Editing an antibody Fv against an allophanate hydrolase C-terminal domain-containing protein

The target is an allophanate hydrolase C-terminal domain-containing protein from Streptomycetaceae: MPRIFFNGQAMVGGPFHAKVADALIGPARTAPGYRFFSIDHSGGTDVCPGLLPDPTVDTAIEGELYDISLERLRDDVLPGEPRELELGVITLEDGSACFSMLLARGEAERGVHREITHHGGWRAYLATLGRTA

The starting Fv, with VH and VL each numbered sequentially from its own first residue: VH: EVQLQESGPSLVKPSQTLSLTCSVTGDSFGSKSWSWIRKFPGNKLEYMGYISAGGSPDYHPSLKSRISITRDTSKNQHYLQLSSVTTEDTATYYCANRYLQYWGEGTLVTVSA VL: DIVLTQSPATLSVTPGDSVSLSCRASQSILAYLHWYQQKSHESPRLLIKYASVLESGIPSRFSGSGSGTDFTLSINSVETEDFGMYFCQQLASLPYTFGGGTKLEIK

This is the structural model for those sequences.
């Protein structure tokens, strides 16, 4: 069974969690070497995070690990992902590898996404905005 | 289906080191992190710690000075050592996966002179 | 450490009754709570994961609810094989901790 790391709207308490709730393995964290961004759609009311590998940093990002079949990934997960994200492979804190949605090639260079790496995770970032999801 | 089985001595004398082996067989569903839990007389469960897929352990703070969790990936085994035991370490010891979905059968270890 | 308090300590029922078991956390654990059943001389058996998700192979008469600090395990129409100990366990913060258990026994 493929594994995927979610770090945003699909996590426990998030608006898209119901689609994947039965597949949750547990809380997880990336290995060091990841930056984290907020992608703003439609004036900030439709925001989602994006993960970016960067070997020059030692930061790690909080999220959740899931068991998702390739069929569910194709049918239930990927169609809802924004164009700014692409499926890739990351390393978790325990040294294992899994899928994750990454900031697509070229998106970081556009300079339009808010870096939120120092918050360490999506829930922590939303809390600074007075939001729970 | 994943199966976990604890093995080791059932009787240990005070001040000795308790040593247990967990053998993992079957499909682990990609799990490579393993946990140890114990159940005291009176039904109190205590999470002891785990060893990550990368080989790094994380231990319950109260046990940190006495506990060692290690592994041999070539044998699909992981090991618990608890040093300087007392009668208060008498418990049933279980191994499990990272998020405690799959548990071994458990082994009672009695610490007695 | 996060403390989990289970109540009642013992619940005596007749087969066919419906029951609810409580678990309360000393701080918010979101939905990071598992429920286990343990019968005499057996290892714990995962029933409910992450507060409300039924584990594969567990009968549908079991259900879980709650988030934050207050959680409930419900058994609709208790069967004779359901008697035993029930534990909650949090996975929000290391070290993981367990509740003290609820004994479900025949009246």

Every structure and binding outcome here is a computed prediction rather than an experimental measurement.

Q: VH Q101, in CDR-H3, makes no lasting contact with the target. What consequence does Q101L have for predicted binding?

A: Predicted binding becomes stronger, and this variant is now the best design so far. The leucine just reaches target I25, on a strand. The contact is light, but a nonpolar side chain probably suits the neighboring isoleucine better than the polar amide of glutamine does.

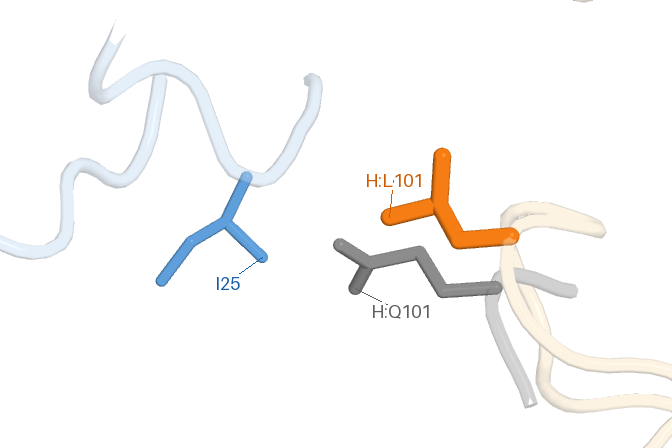
VH Q101L beside target I25, with the old side chain in gray, the new one in orange and the target in blue. Each close-up shows one of several predicted models, with close polar atoms joined by dashes; the text follows the consensus of the predictions, so the two can differ.

Q: VH Y99, also in CDR-H3, lies against target I25, G26 and P27 and hydrogen-bonds to the P27 backbone. Should I prioritize Y99W when choosing which binders to make?

A: Yes, predicted binding rises by a large margin, and the edit is carried forward. Tryptophan keeps the same contacts and the hydrogen bond, while VL Y32 gains packing against target R123. Glycine and proline offer a good surface for a flat ring, and the broader indole may cover it better in this particular design.

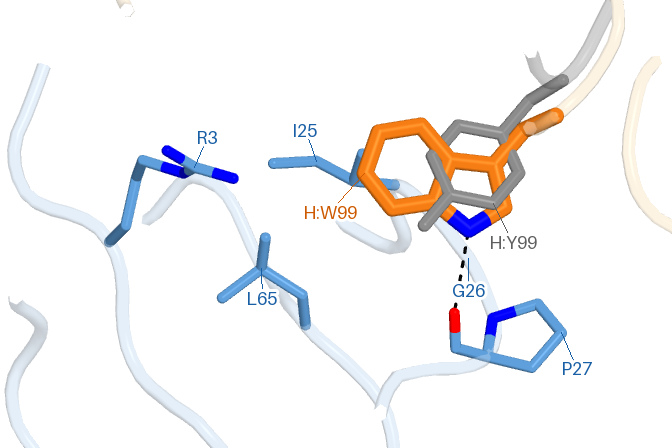
VH Y99W with target R3, I25, G26, P27 and L65.

Q: VH W99 now covers target I25, G26 and P27 and bonds to the P27 backbone. Give me a call on W99M: keep, cut, or indifferent?

A: Cut. Predicted binding is far worse, and the variant cannot be placed on the target with confidence, so its contacts are unknown. Methionine is hydrophobic, but it has neither a flat ring nor a side-chain hydrogen-bond donor. Tyrosine and tryptophan have both, which suggests that this site needs more than a greasy side chain.

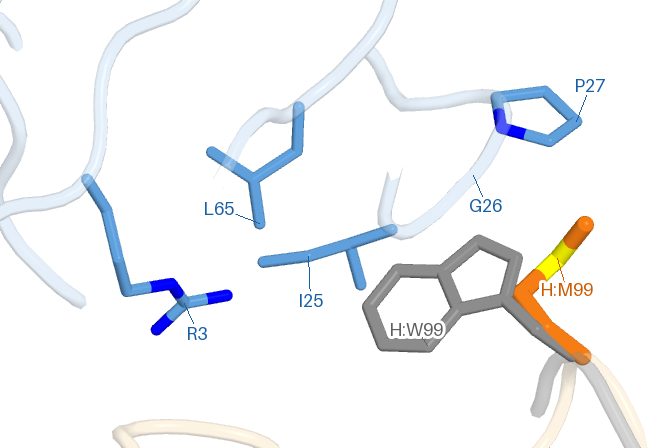
VH W99M, laid onto the earlier design's pose, with target R3, I25, G26, P27 and L65.

Q: In the best design so far, VH R98 of CDR-H3 forms a salt bridge with E93, in a target loop. Tell me what R98W does to predicted affinity.

A: It lowers predicted affinity sharply, so the arginine stays. The salt bridge is gone, and the tryptophan finds no stable contact to replace it. A positive charge probably suits the acidic loop formed by target E93 and D94, whereas a bulky neutral ring has little to offer it.

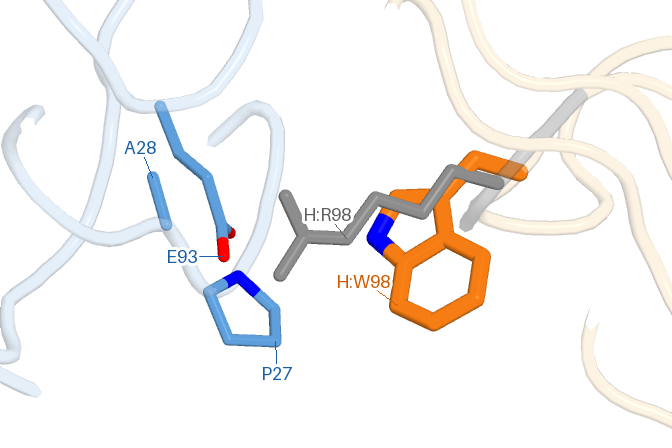
VH R98W with target P27, A28 and E93.

Q: VH G54, in CDR-H2, has no persistent target contact at this stage, and VL L30, in CDR-L1, rests against target R123. What consequence do VH G54N and VL L30I together have for predicted binding?

A: Binding is predicted to strengthen, and both edits enter the best design so far. VH N54 hydrogen-bonds to the backbone of target E93 and touches D94. VL I30 keeps the R123 contact and adds target V12, although VL Y32 loses its packing against R123. A polar amide plausibly suits the acidic loop, and a branched hydrocarbon suits the valine. Because the edits arrive together, neither can be credited alone.

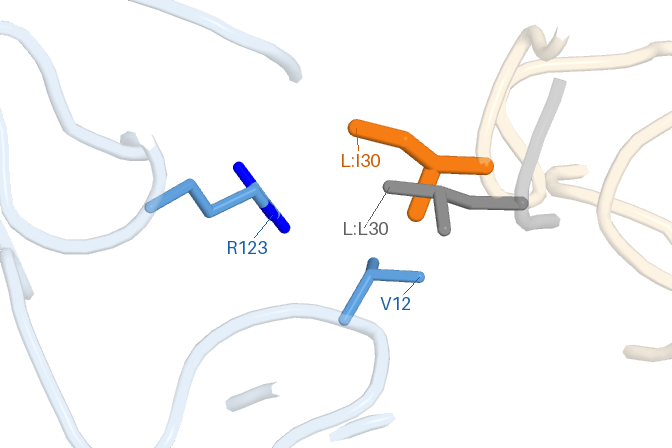
VL L30I with target V12 and R123.

Q: VL E55, in CDR-L2, does not touch the target in any consistent way. Should I prioritize E55M?

A: Yes, predicted binding rises, and the edit is carried forward. The methionine makes no consistent target contact either. What changes is VL K49, a framework residue, which gains hydrogen bonds to the backbone of target D22 and L24. One possibility is that removing a nearby negative charge frees the lysine to turn toward the target, so the benefit would be indirect.

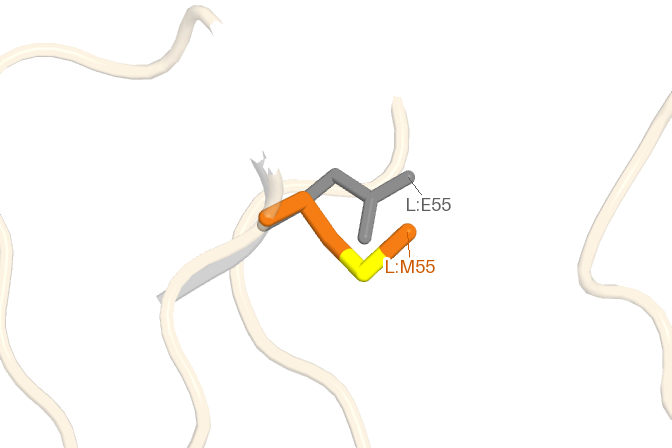
VL E55M, with no target residue near enough to be drawn.

Q: VH A53, in CDR-H2, touches target D94. VL Y32, in CDR-L1, sits against target V12, P27 and E64 and hydrogen-bonds to E64 and R123. What is the call on VH A53L with VL Y32G: keep, cut, or indifferent?

A: Cut. Predicted binding worsens greatly, and no reliable bound arrangement emerges. Glycine removes both the ring and the hydroxyl with which VL Y32 links several parts of the target, making that edit the likelier cause. Still, a leucine beside the charged target D94 could also be unfavorable, and this variant cannot separate the two effects.

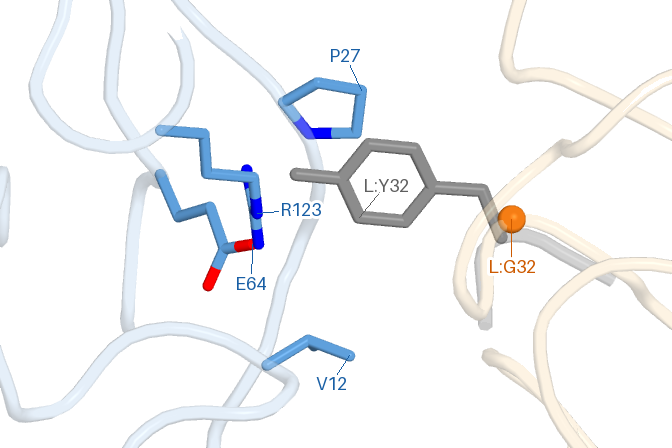
VL Y32G, laid onto the earlier design's pose, with target V12, P27, E64 and R123.

Q: VH A53 touches target D94, and VL V53, in CDR-L2, leans on A21 and D22 in a target helix. What do VH A53R and VL V53S together do to predicted affinity?

A: They leave it about the same, and neither is carried forward. VH R53 contacts target D94 and S96, but forms no salt bridge. VL S53 only grazes target A21 and D22. Elsewhere, VH N54 picks up packing against target D94, as does VL K49 against D22. Both positions may be tolerant, or a gain at one may offset a loss at the other.

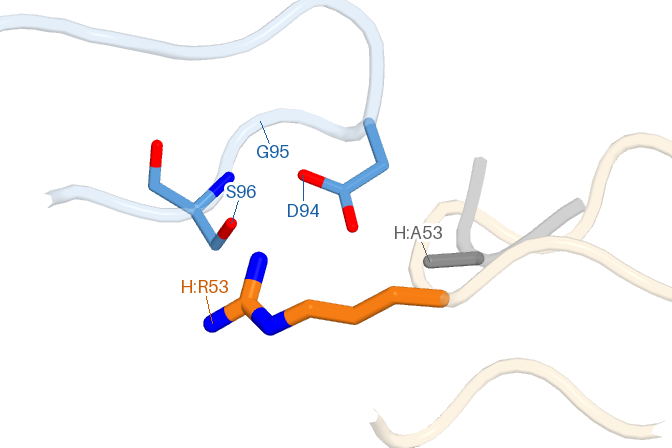
VH A53R with target D94, G95 and S96.

Q: VL Y50, in CDR-L2, runs along target L24, I25, G26 and P27 and hydrogen-bonds to the I25 backbone. What consequence does Y50S have for predicted binding?

A: Predicted binding becomes weaker, so the tyrosine stays. Serine merely brushes target L24. It still has a hydroxyl, but is probably too short to reach the backbone or cover the strand as the ring does. The changes also spread: VH S33, S52 and N54 gain contacts with target D94, while VH F29 loses its contacts with target R3, I25 and D67. The Fv may be settling differently without this support.

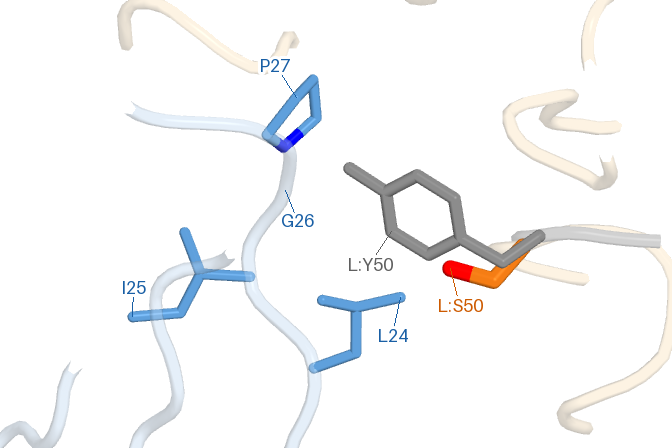
VL Y50S with target L24, I25, G26 and P27.

Q: VH L101 now sits snugly against target I25. Should I prioritize L101V?

A: No, predicted binding falls, and leucine is retained. Valine makes no lasting target contact, and VH F29 also loses its packing against target I25 and D67. Taken with the earlier glutamine, this suggests that the position needs both nonpolar character and reach. Glutamine is long enough but polar, and valine is nonpolar but short.

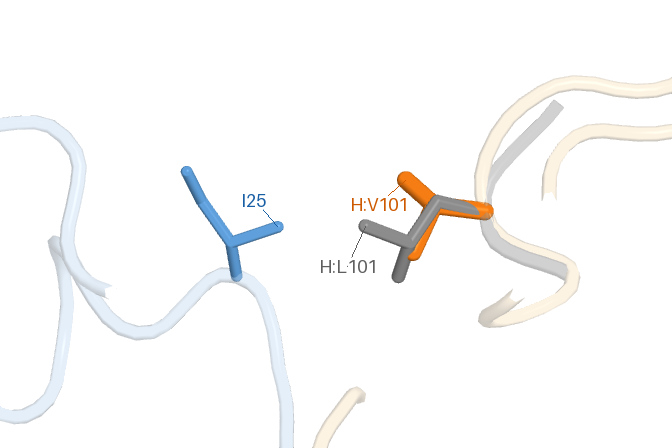
VH L101V with target I25.

Q: The framework residue VL K49 hydrogen-bonds to the backbone of target D22 and L24. Is K49T a keep, a cut, or a matter of indifference?

A: A cut, because predicted binding worsens. Threonine loses those bonds and has no regular contact with the target. Lysine carries its charged amino group on a long, flexible chain, which probably lets it reach backbone carbonyls where the target helix gives way to a loop. A short side chain is unlikely to span that gap.

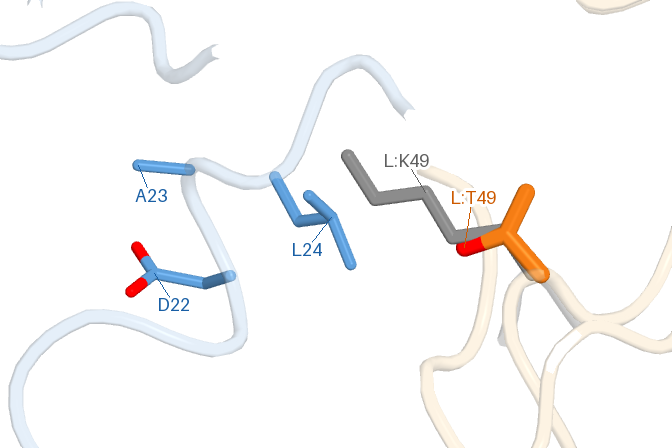
VL K49T with target D22, A23 and L24.

Q: In the best design so far, VH W99 contacts target I25, G26, P27 and L65 and bonds to the P27 backbone. Tell me what the reversion W99Y does to predicted affinity.

A: It leaves predicted affinity essentially unchanged, and tryptophan stays in place. Tyrosine keeps the I25, G26 and P27 contacts and the hydrogen bond. It does not reach target L65, and VH F29 loses touch with target I25. The contacts do not explain why the same swap matters so much in the earlier design and so little here. The edits made in between may reduce the dependence on the larger ring.

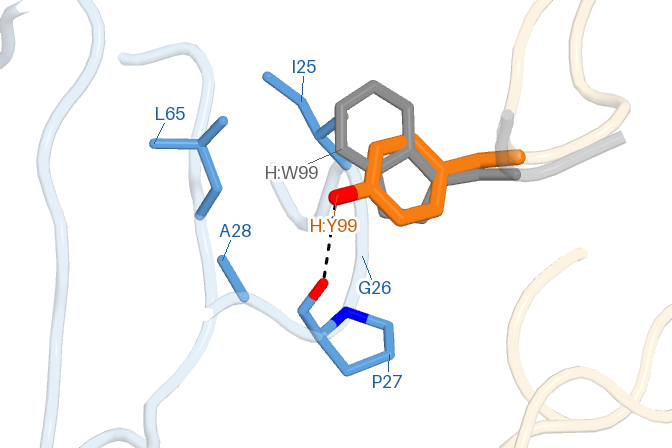
VH W99Y with target I25, G26, P27, A28 and L65.

Q: VH F29, in CDR-H1, touches target I25 and D67, and its backbone hydrogen-bonds to target R3. What consequence does F29L have for predicted binding?

A: Hardly any. Predicted binding is about the same, and the edit is not adopted. The leucine holds none of those contacts steadily, which suggests that they contribute little. A residue can appear well connected in a model without carrying much of the interface.

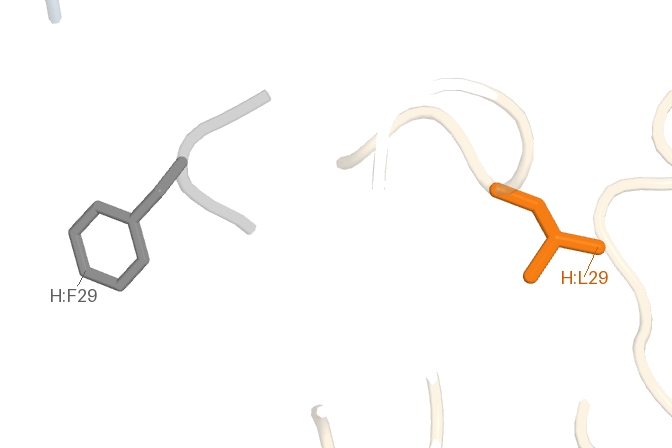
VH F29L, with the old binder laid onto the new pose and no target residue near enough to be drawn.

Q: VH S52, in CDR-H2, only skims target D94. Should I prioritize S52T?

A: There is no particular reason to, since predicted binding is flat, and serine remains. Threonine makes fuller contact with target D94, and VH N54 also gains packing there, while VH F29 loses its backbone bond to target R3. An extra methyl group against a charged loop residue probably adds little.

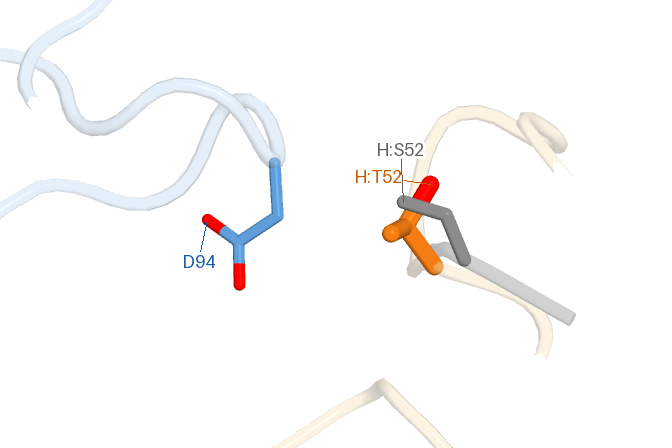
VH S52T with target D94.

Q: VL K49 bonds to the backbone of target D22 and L24. Give me a call on K49Y: keep, cut, or indifferent?

A: Cut. Predicted binding is far worse, and the lysine stays. Tyrosine still hydrogen-bonds to the D22 backbone and also rests against that residue, but the L24 bond is lost. Threonine and tyrosine both lack the positive charge and flexibility of lysine, which may be what this spot beside an aspartate favors. The rigid ring might also crowd the interface, though the contacts alone do not account for the size of the drop.

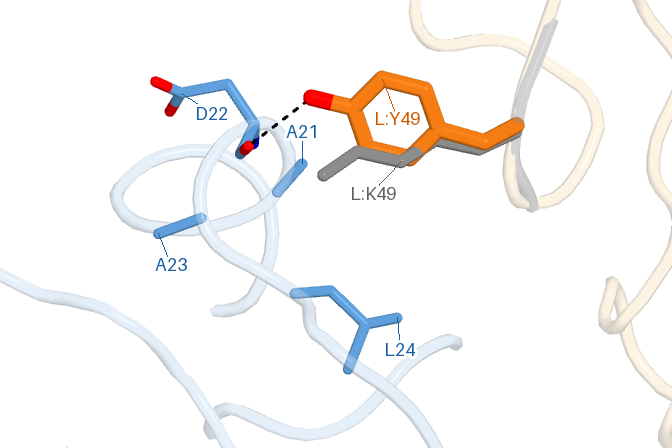
VL K49Y with target A21, D22, A23 and L24.

The best design overall carries VH G54N, Y99W and Q101L together with VL L30I and E55M. It is predicted to bind far better than the starting Fv, and its interface is modelled with confidence.

Its sequence is: VH: EVQLQESGPSLVKPSQTLSLTCSVTGDSFGSKSWSWIRKFPGNKLEYMGYISANGSPDYHPSLKSRISITRDTSKNQHYLQLSSVTTEDTATYYCANRWLLYWGEGTLVTVSA VL: DIVLTQSPATLSVTPGDSVSLSCRASQSIIAYLHWYQQKSHESPRLLIKYASVLMSGIPSRFSGSGSGTDFTLSINSVETEDFGMYFCQQLASLPYTFGGGTKLEIK

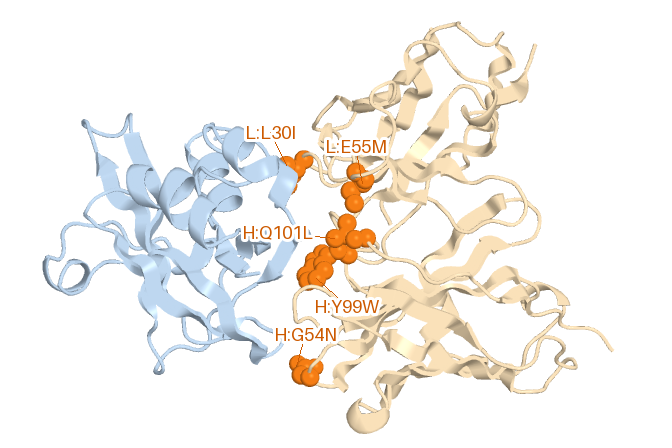
The whole final complex, with the target in pale blue, the binder in pale orange and the side chains that differ from the start as orange spheres.

The predictions favor a binder centered on the target stretch from L24 to P27, with aromatic side chains that both cover it and hydrogen-bond to its backbone. That means tryptophan or tyrosine at VH 99 and tyrosine at VL 50, supported by a nonpolar residue with the reach of leucine at VH 101. They also favor lysine at VL 49 for the backbone of target D22 and L24, apparently helped by methionine in place of glutamate at VL 55.

Around this core, the predictions favor keeping VL Y32 against target V12, P27, E64 and R123, although it is only ever changed alongside another edit. VH N54 and VL I30 are supported only as a pair. Arginine is preferred to tryptophan at VH 98, even though neither its salt bridge nor the VH N54 contacts are steady features of the final model. VH 29 and VH 52 tolerate the conservative edits tried, and VH 53 and VL 53 tolerate one joint change. The edits to avoid, by these predictions, are those that strip the central aromatic rings, shorten VH L101, or replace the positive side chains at VL 49 and VH 98.